# Side-chain swaps in a nanobody against an archaeal bacterioopsin activator/sensor histidine kinase

The binder, a nanobody, covers a surface of helices, strands and loops on an archaeal bacterioopsin activator/sensor histidine kinase, or possibly one domain of it. Acidic side chains lie there beside tryptophans, prolines and arginines.

Target sequence: MTLRRDVLAAIDADRGAFRTRVSALIDEHDIDAVSVPTESDSPAVSAPAASDHPADRTEREAVLVDRVRALDDFPLGLTLTGPAYRDTPVVYVNRWFREWTGYALDELRGRNPRLFQAPDADADARADFREALSTWSTVTVELRNRRRDGTPFASRVSLRPLFGDAGTVTHWIAAQEPEPL

Starting binder: QVQLVESGGGSVQAGGSLRLSCAASGRFFYALTVAWFRQAPGKERENVAVIRLFRSSTYYAESVKGRFTISRDNAKNTVYLQMNSLKPEDTAVYYCAATFRIYRGKSLLEKYAYWGQGTQVTVSS

The predicted pose of the binder on its target:
């Protein structure tokens, strides 16, 4: 399995499993040490919820943000967004990717991640993203992206839906491996 | 495309010091993992020290811990290996290597996509 998929699965893990899964993937993939905060398995996200209530989403979102923040120094780009019906607005981007792209978090929050894409990005890759968003499925694509300063880079991006207890997608999580063009 | 140029090699008496430099060209210096490897005649190339430039995480081979220090200068896009208390067994060609990859391939050497030409270090008794 690729590191991208394993990281996405760890972020989506049940209550109490996040730290264990991160430790395992660091060992399996021989990754340089990363910080994993002791509070990464907050009960709020792992707890079963009876409904897709706004307060439940706020607590769930806070735990998802904490999990992605725990991977701030991880050498992957990680982007957490809200649901597709709100145009997948950015909630959090890990620090490593903020530095790769040159964007501050305040510049990213609330915007759709297409802001990273080059104007000439592959139409097939964009179509694959749209299909995955509409079918609530995982996808991996290769994209041409640009930094805030316009510098192009390539990314292999994996995208995963995050389901709430009501069976709908409440968030999306993306992991990407950028490389210079 | 990253190009790496080593410098600072030479001859020194046992107990002496040398500082190797690895100048990196290209963009995204801060996202590189940079390593020093060495190869003595008749031996396999071995990892000596590693720095992940994002947050400066470091690793050292046991044979050099306490004697060698890896560091960087972001303004010059350069990584250094400070080698103190040198021993004859440190004699080797030293190579700078770099990668954006986060996984190993089949071997540690396959992880690194960019290599310098090497610089000779000779430690005499």
């Amino acid at each position: 399995m690729t590191l991208r998929r394993d990281v996405l699965a760890a972020i989506d893990a049940d209550r109490g499993a996040f730290r264990t899964r991160v430790s395992a993937l660091i060992d399996e993939h021989d990754i340089d040490a990363v910080s994993v905060p002791t509070e990464s398995d907050s009960p709020a996200v792992s707890a079963p919820a009876a409904s897709d209530h706004p307060a439940d989403r706020t607590e769930r979102e806070a735990v998802l943000v904490d999990r992605v923040r725990a991977l701030d120094d991880f050498p992957l780009g990680l982007t957490l967004t809200g649901p597709a019906y709100r145009d997948t607005p950015v909630v959090y981007v890990n620090r490593w990717f903020r530095e790769w792209t040159g964007y501050a978090l305040d510049e990213l929050r609330g915007r759709n991640p297409r802001l990273f894409q080059a104007p000439d990005a592959d139409a097939d890759a964009r179509a694959d993203f749209r299909e995955a968003l509409s079918t609530w499925s995982t996808v991996t694509v290769e994209l041409r992206n640009r930094r805030r300063d316009g510098t192009p880079f390539a990314s292999r991006v994996s995208l995963r839906p995050l389901f709430g207890d009501a069976g709908t997608v409440t968030h999306w999580i993306a992991a990407q491996e950028p490389e210079p063009l | 495309q990253v190009q790496l140029v080593e410098s600072g090699g030479g001859s020194v008496q046992a107990g002496g010091s040398l500082r190797l430099s690895c100048a990196a060209s290209g963009r995204f210096f801060y996202a590189l993992t940079v390593a020093w490897f060495r190869q003595a005649p008749g031996k396999e190339r071995e990892n000596v020290a590693v720095i992940r430039l994002f947050r400066s995480s470091t690793y050292y081979a046991e044979s050099v811990k306490g004697r060698f220090t890896i560091s960087r200068d972001n303004a010059k896009n350069t990584v250094y290996l400070q080698m103190n208390s040198l021993k004859p067994e440190d004699t080797a060609v030293y190579y700078c290597a770099a990668t954006f990859r986060i996984y190993r391939g089949k071997s540690l050497l396959e992880k690194y996509a960019y290599w310098g030409q090497g610089t000779q270090v000779t430690v005499s008794s």

Numbering is sequential along each chain and follows no antibody scheme. All structures and binding effects here are computed, and only experiments could confirm them.

At the start, the binder's CDR1 loop lies against target W100, R147 and T151. CDR2 meets target D32, D73 and the helix around W96, while CDR3 reaches target L3, D30, P75, W100 and P180. Each mutant is made from the running best, initially the starting binder, and compared with it. Swaps always name binder residues.

## 1. F28Y

F28Y is a predicted loss for binding. Binder F28, in CDR1, packs against target W100, R147, T151 and P180, whereas the tyrosine mutant cannot be placed reliably on the target. The site may have no room or hydrogen-bond partner for the added hydroxyl.

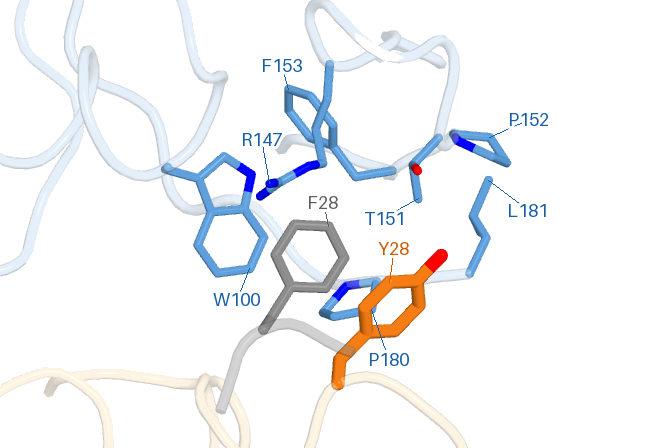
F28Y near target W100, R147, T151 and P180, with the old side chain gray, the new one orange and target residues blue. Dashes in these pictures mark polar contacts in a single prediction; the text counts only contacts that most of the models share.

## 2. F28M

For F28M, predicted affinity is down. Methionine is hydrophobic but flexible, and again no dependable binding geometry emerges. Together with the tyrosine result, this suggests that the site prefers a flat, nonpolar ring, and F28 stays.

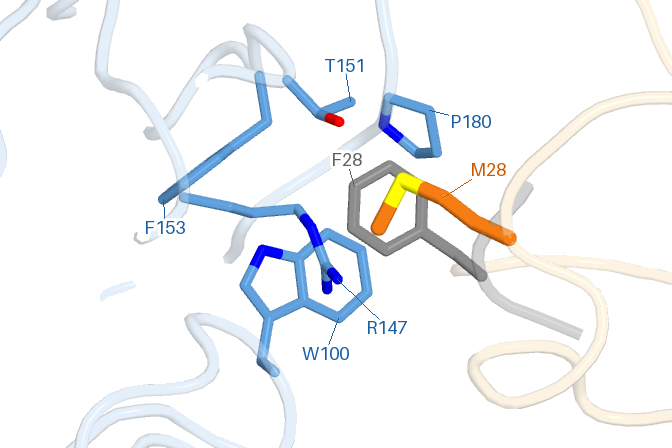
F28M beside target W100, R147, T151 and P180.

## 3. G105D

The binder is altered by G105D, and its modelled grip tightens. This CDR3 glycine has no lasting target contact, but the aspartate makes a backbone hydrogen bond to target D30, and the pose shifts.

Binder R101 gains a salt bridge to target E177. Binder R104 trades its bridge to target D30 for one to target D27 and bonds backbone to backbone with D30, while binder I102 leaves target L3. The benefit probably comes from reseating the loop. This mutant becomes the running best.

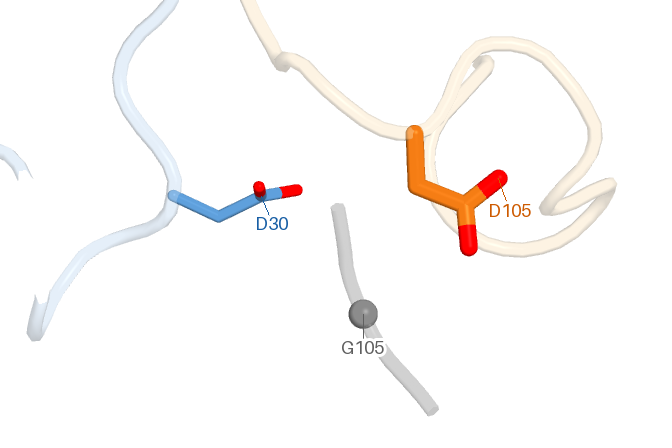
G105D beside target D30, with the old binder laid onto the new pose.

## 4. F54W

Where F54W is made, predicted affinity falls sharply. Binder F54, in CDR2, rests against target D73, R95, W96 and E99. With tryptophan, the complex has no trustworthy arrangement, possibly because the double ring is too large for this space.

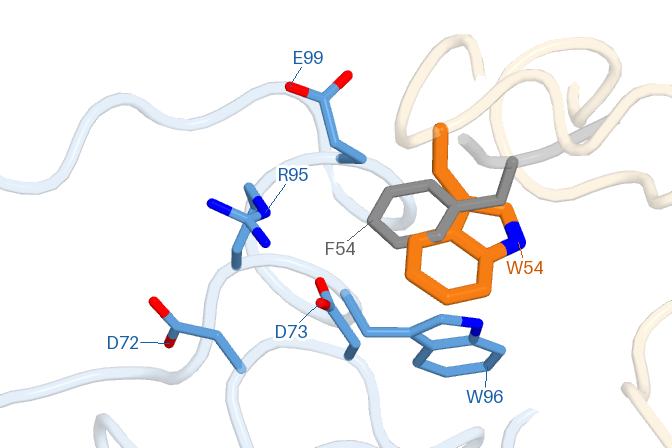
F54W among target D73, R95, W96 and E99.

## 5. Y103F

Consider Y103F, which tends to leave modelled binding alone. The CDR3 tyrosine only grazes target H29, D30 and D32, and phenylalanine similarly brushes D30, I31 and D32. The salt bridge from binder R101 to target E177 disappears, yet the hydroxyl seems to matter little in this setting. The swap is not kept.

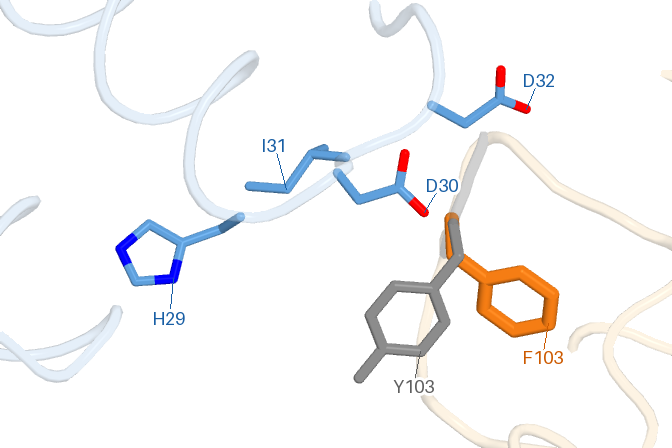
Y103F next to target H29, D30, I31 and D32.

## 6. I102P

I102P is a large predicted gain for binding. In the running best, this CDR3 isoleucine packs against target I31, D32 and P75. Proline keeps the D32 and P75 contacts and adds a hydrogen bond between its backbone and that of D32.

Binder R52 gains a salt bridge to target D32 and binder R101 settles against target L3, although binder R27 nears the like-charged target R147. Proline restricts the backbone and may hold CDR3 in a shape that fits. The running best is now G105D+I102P.

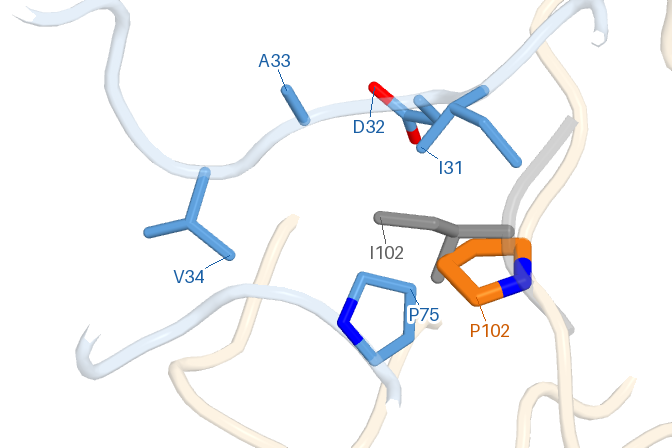
I102P against target I31, D32 and P75.

## 7. S57Q

S57Q registers a drop in predicted affinity. The CDR2 serine is only in light contact with target D32, while the longer glutamine reaches target V34. Binder R52 loses its salt bridge to D32 and bonds to the backbone of target D73. The new packing apparently does not repay the disturbance, so S57 stays.

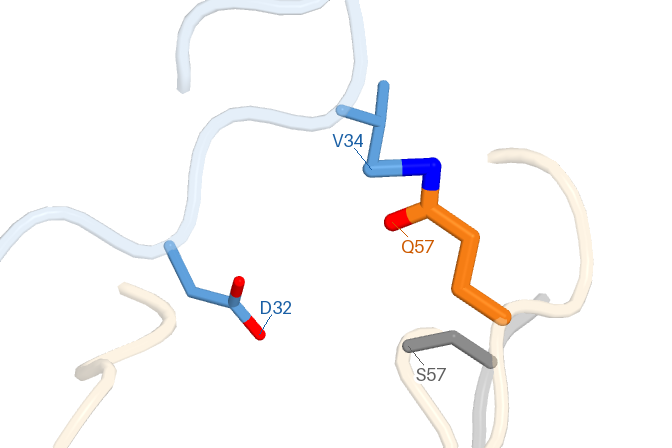
S57Q near target D32 and V34.

## 8. Y103F

Y103F, now made with binder P102 present, loosens the modelled grip. Both rings pack against target D30, so the contacts do not explain the loss. The same swap had little effect earlier, which shows that an outcome can depend on the surrounding design.

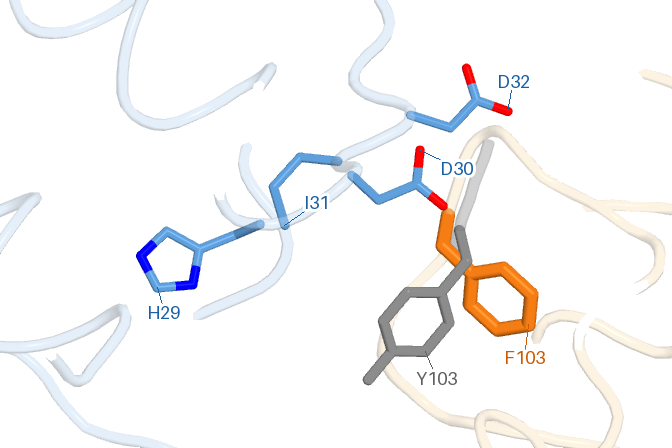
Y103F alongside target H29, D30, I31 and D32.

## 9. L53G

With L53G, predicted affinity slips. Neither residue at this CDR2 position touches the target consistently, but CDR1 contacts change. Binder R27 exchanges its salt bridge to target D149 for a hydrogen bond to target T151, and moves away from target R147. Binder Y30 gives up packing on target E99 and engages R147. Leucine may support the binder's loops in a way that flexible glycine cannot.

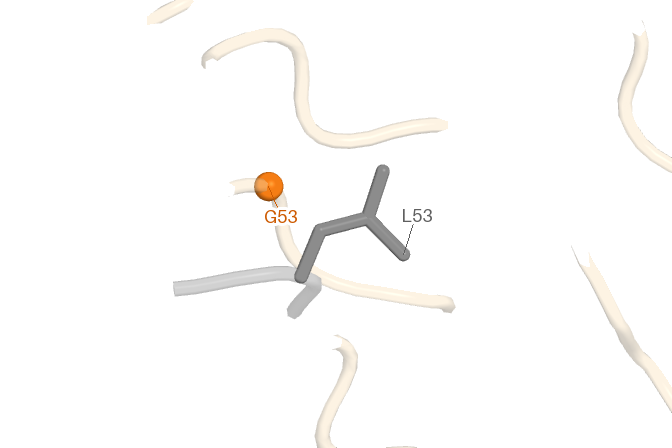
L53G, with no target residue close enough to be drawn.

## 10. Y30T

Y30T tends to leave predicted binding as it is. The CDR1 tyrosine packs against target E99 and W100 and hydrogen-bonds to their backbones. Threonine makes no persistent contact, though binder R55 gains packing on target R95. The tyrosine's contacts thus appear dispensable, but the swap offers no clear advantage and is not kept.

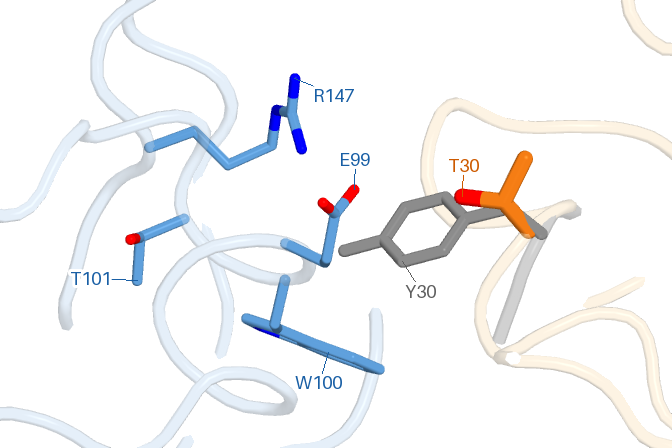
Y30T near target E99, W100 and R147.

## 11. R55N

R55N is a gain for modelled binding. The CDR2 arginine packs against target V34 and D73 and forms a salt bridge with D73, but also lies near the positive target R95. Asparagine replaces these contacts with a hydrogen bond to the backbone of target A33.

Binder R52 releases its bridge to target D32 and bonds to the backbones of target A33 and D73. Relief of repulsion and the new bonds plausibly outweigh the lost bridges. The running best is now G105D+I102P+R55N.

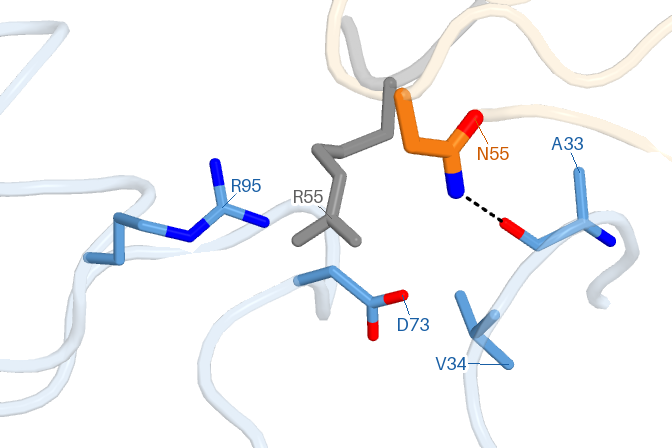
R55N among target A33, V34, D73 and R95.

## 12. P102I

The reversal P102I sends predicted affinity down. Isoleucine packs against target I31 and P75 and retains the backbone bond with target D32, so that bond cannot alone explain proline's advantage. Binder R52 and N55 lose their bonds to target A33, and binder R101 leaves target L3. Proline, which stays, seems to help organize contacts beyond its own.

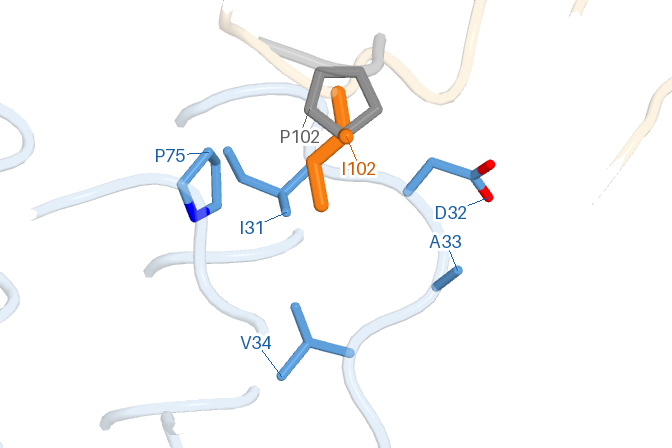
P102I against target I31, D32, A33 and P75.

## 13. R27L

R27L keeps the modelled grip about where it was. Leucine preserves this CDR1 position's packing on target T151 but cannot form arginine's salt bridge to target D149. Binder R52 and N55 move their bonds from the backbone of target A33 to that of S35, and binder P102 loses packing on target D32. The exposed charge pair may contribute little, and the running best is unchanged.

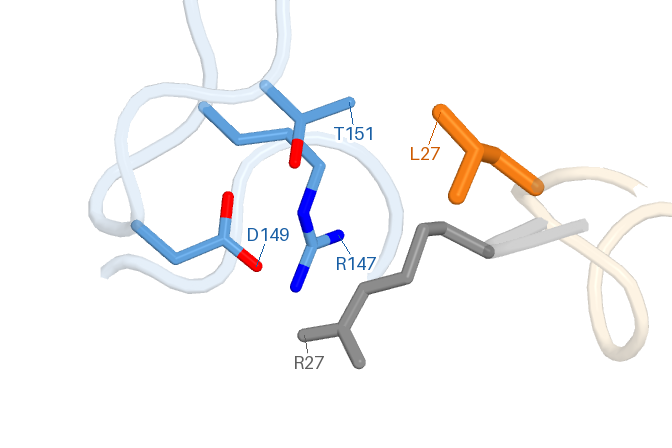
R27L near target R147, D149 and T151.

## 14. D105E

Where D105E is made, predicted affinity declines. The aspartate's backbone bond to target D30 is lost, and the longer glutamate brings its negative charge close to target E177, probably causing repulsion.

Binder Y30, R52 and R101 lose a bond to target W100, a bond to A33 and packing on L3, respectively. New contacts from binder R27, Y30 and R52 to target T151, R147 and P75 evidently fall short, so D105 stays.

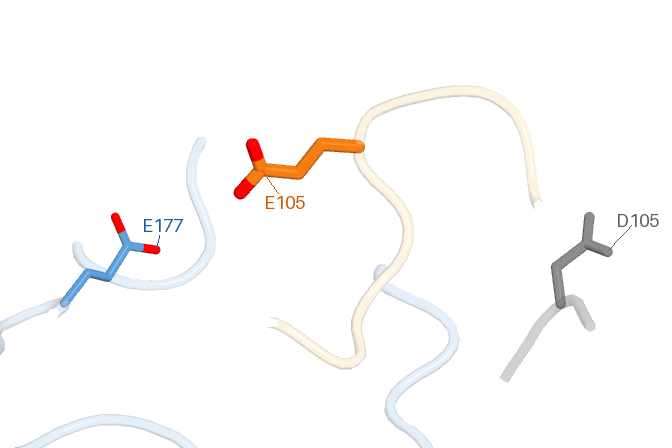
D105E beside target E177, with the old binder laid onto the new pose.

## 15. F100D

Consider F100D, which greatly worsens predicted binding. Binder F100, in CDR3, packs against target W100 and P180, while aspartate finds no stable contact. Binder R101 loses target L3 and its salt bridge to E177, moving onto P75, and binder Y30 gains a bond to target R147. A small, charged side chain is likely a poor match for this nonpolar patch.

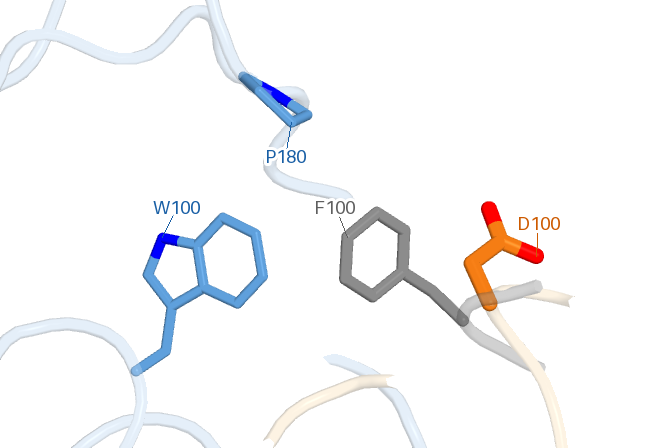
F100D beside target W100 and P180.

## The resulting design and what the target favors

The best design overall is G105D+I102P+R55N. It is predicted to bind far better than the starting binder, and its interface is modelled with confidence.

Final binder: QVQLVESGGGSVQAGGSLRLSCAASGRFFYALTVAWFRQAPGKERENVAVIRLFNSSTYYAESVKGRFTISRDNAKNTVYLQMNSLKPEDTAVYYCAATFRPYRDKSLLEKYAYWGQGTQVTVSS

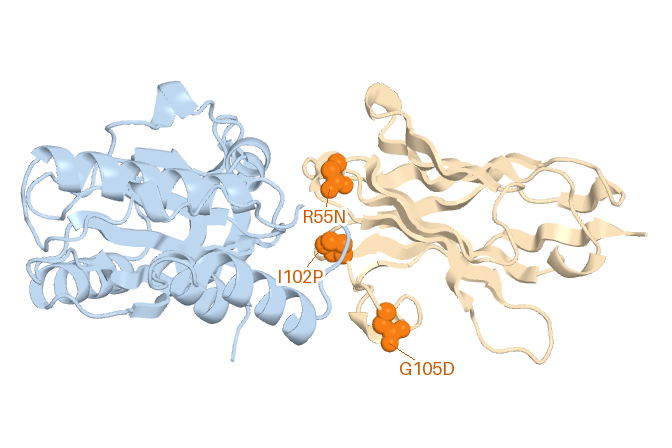
The whole final complex, with the target pale blue, the binder pale orange and the side chains that differ from the start as orange spheres.

The predictions favor phenylalanine at three binder positions: 28 and 100 against target W100 and P180, and 54 against the helix carrying target W96. They disfavor tyrosine or methionine at 28, tryptophan at 54 and aspartate at 100.

Along the target loop from D30 to A33, they favor backbone hydrogen bonding, with proline at binder 102, aspartate at 105 and neutral asparagine at 55. In this arrangement, binder R101, R104 and K106 pair with target E177, D27 and D32, respectively. Binder positions 27 and 30 appear more tolerant, each accepting the one swap tried.

The predictions also favor keeping binder L53, S57 and Y103, despite their modest or absent contacts. They argue against long side chains that approach a like charge, as arginine at binder 55 does near target R95 and glutamate at binder 105 does near target E177.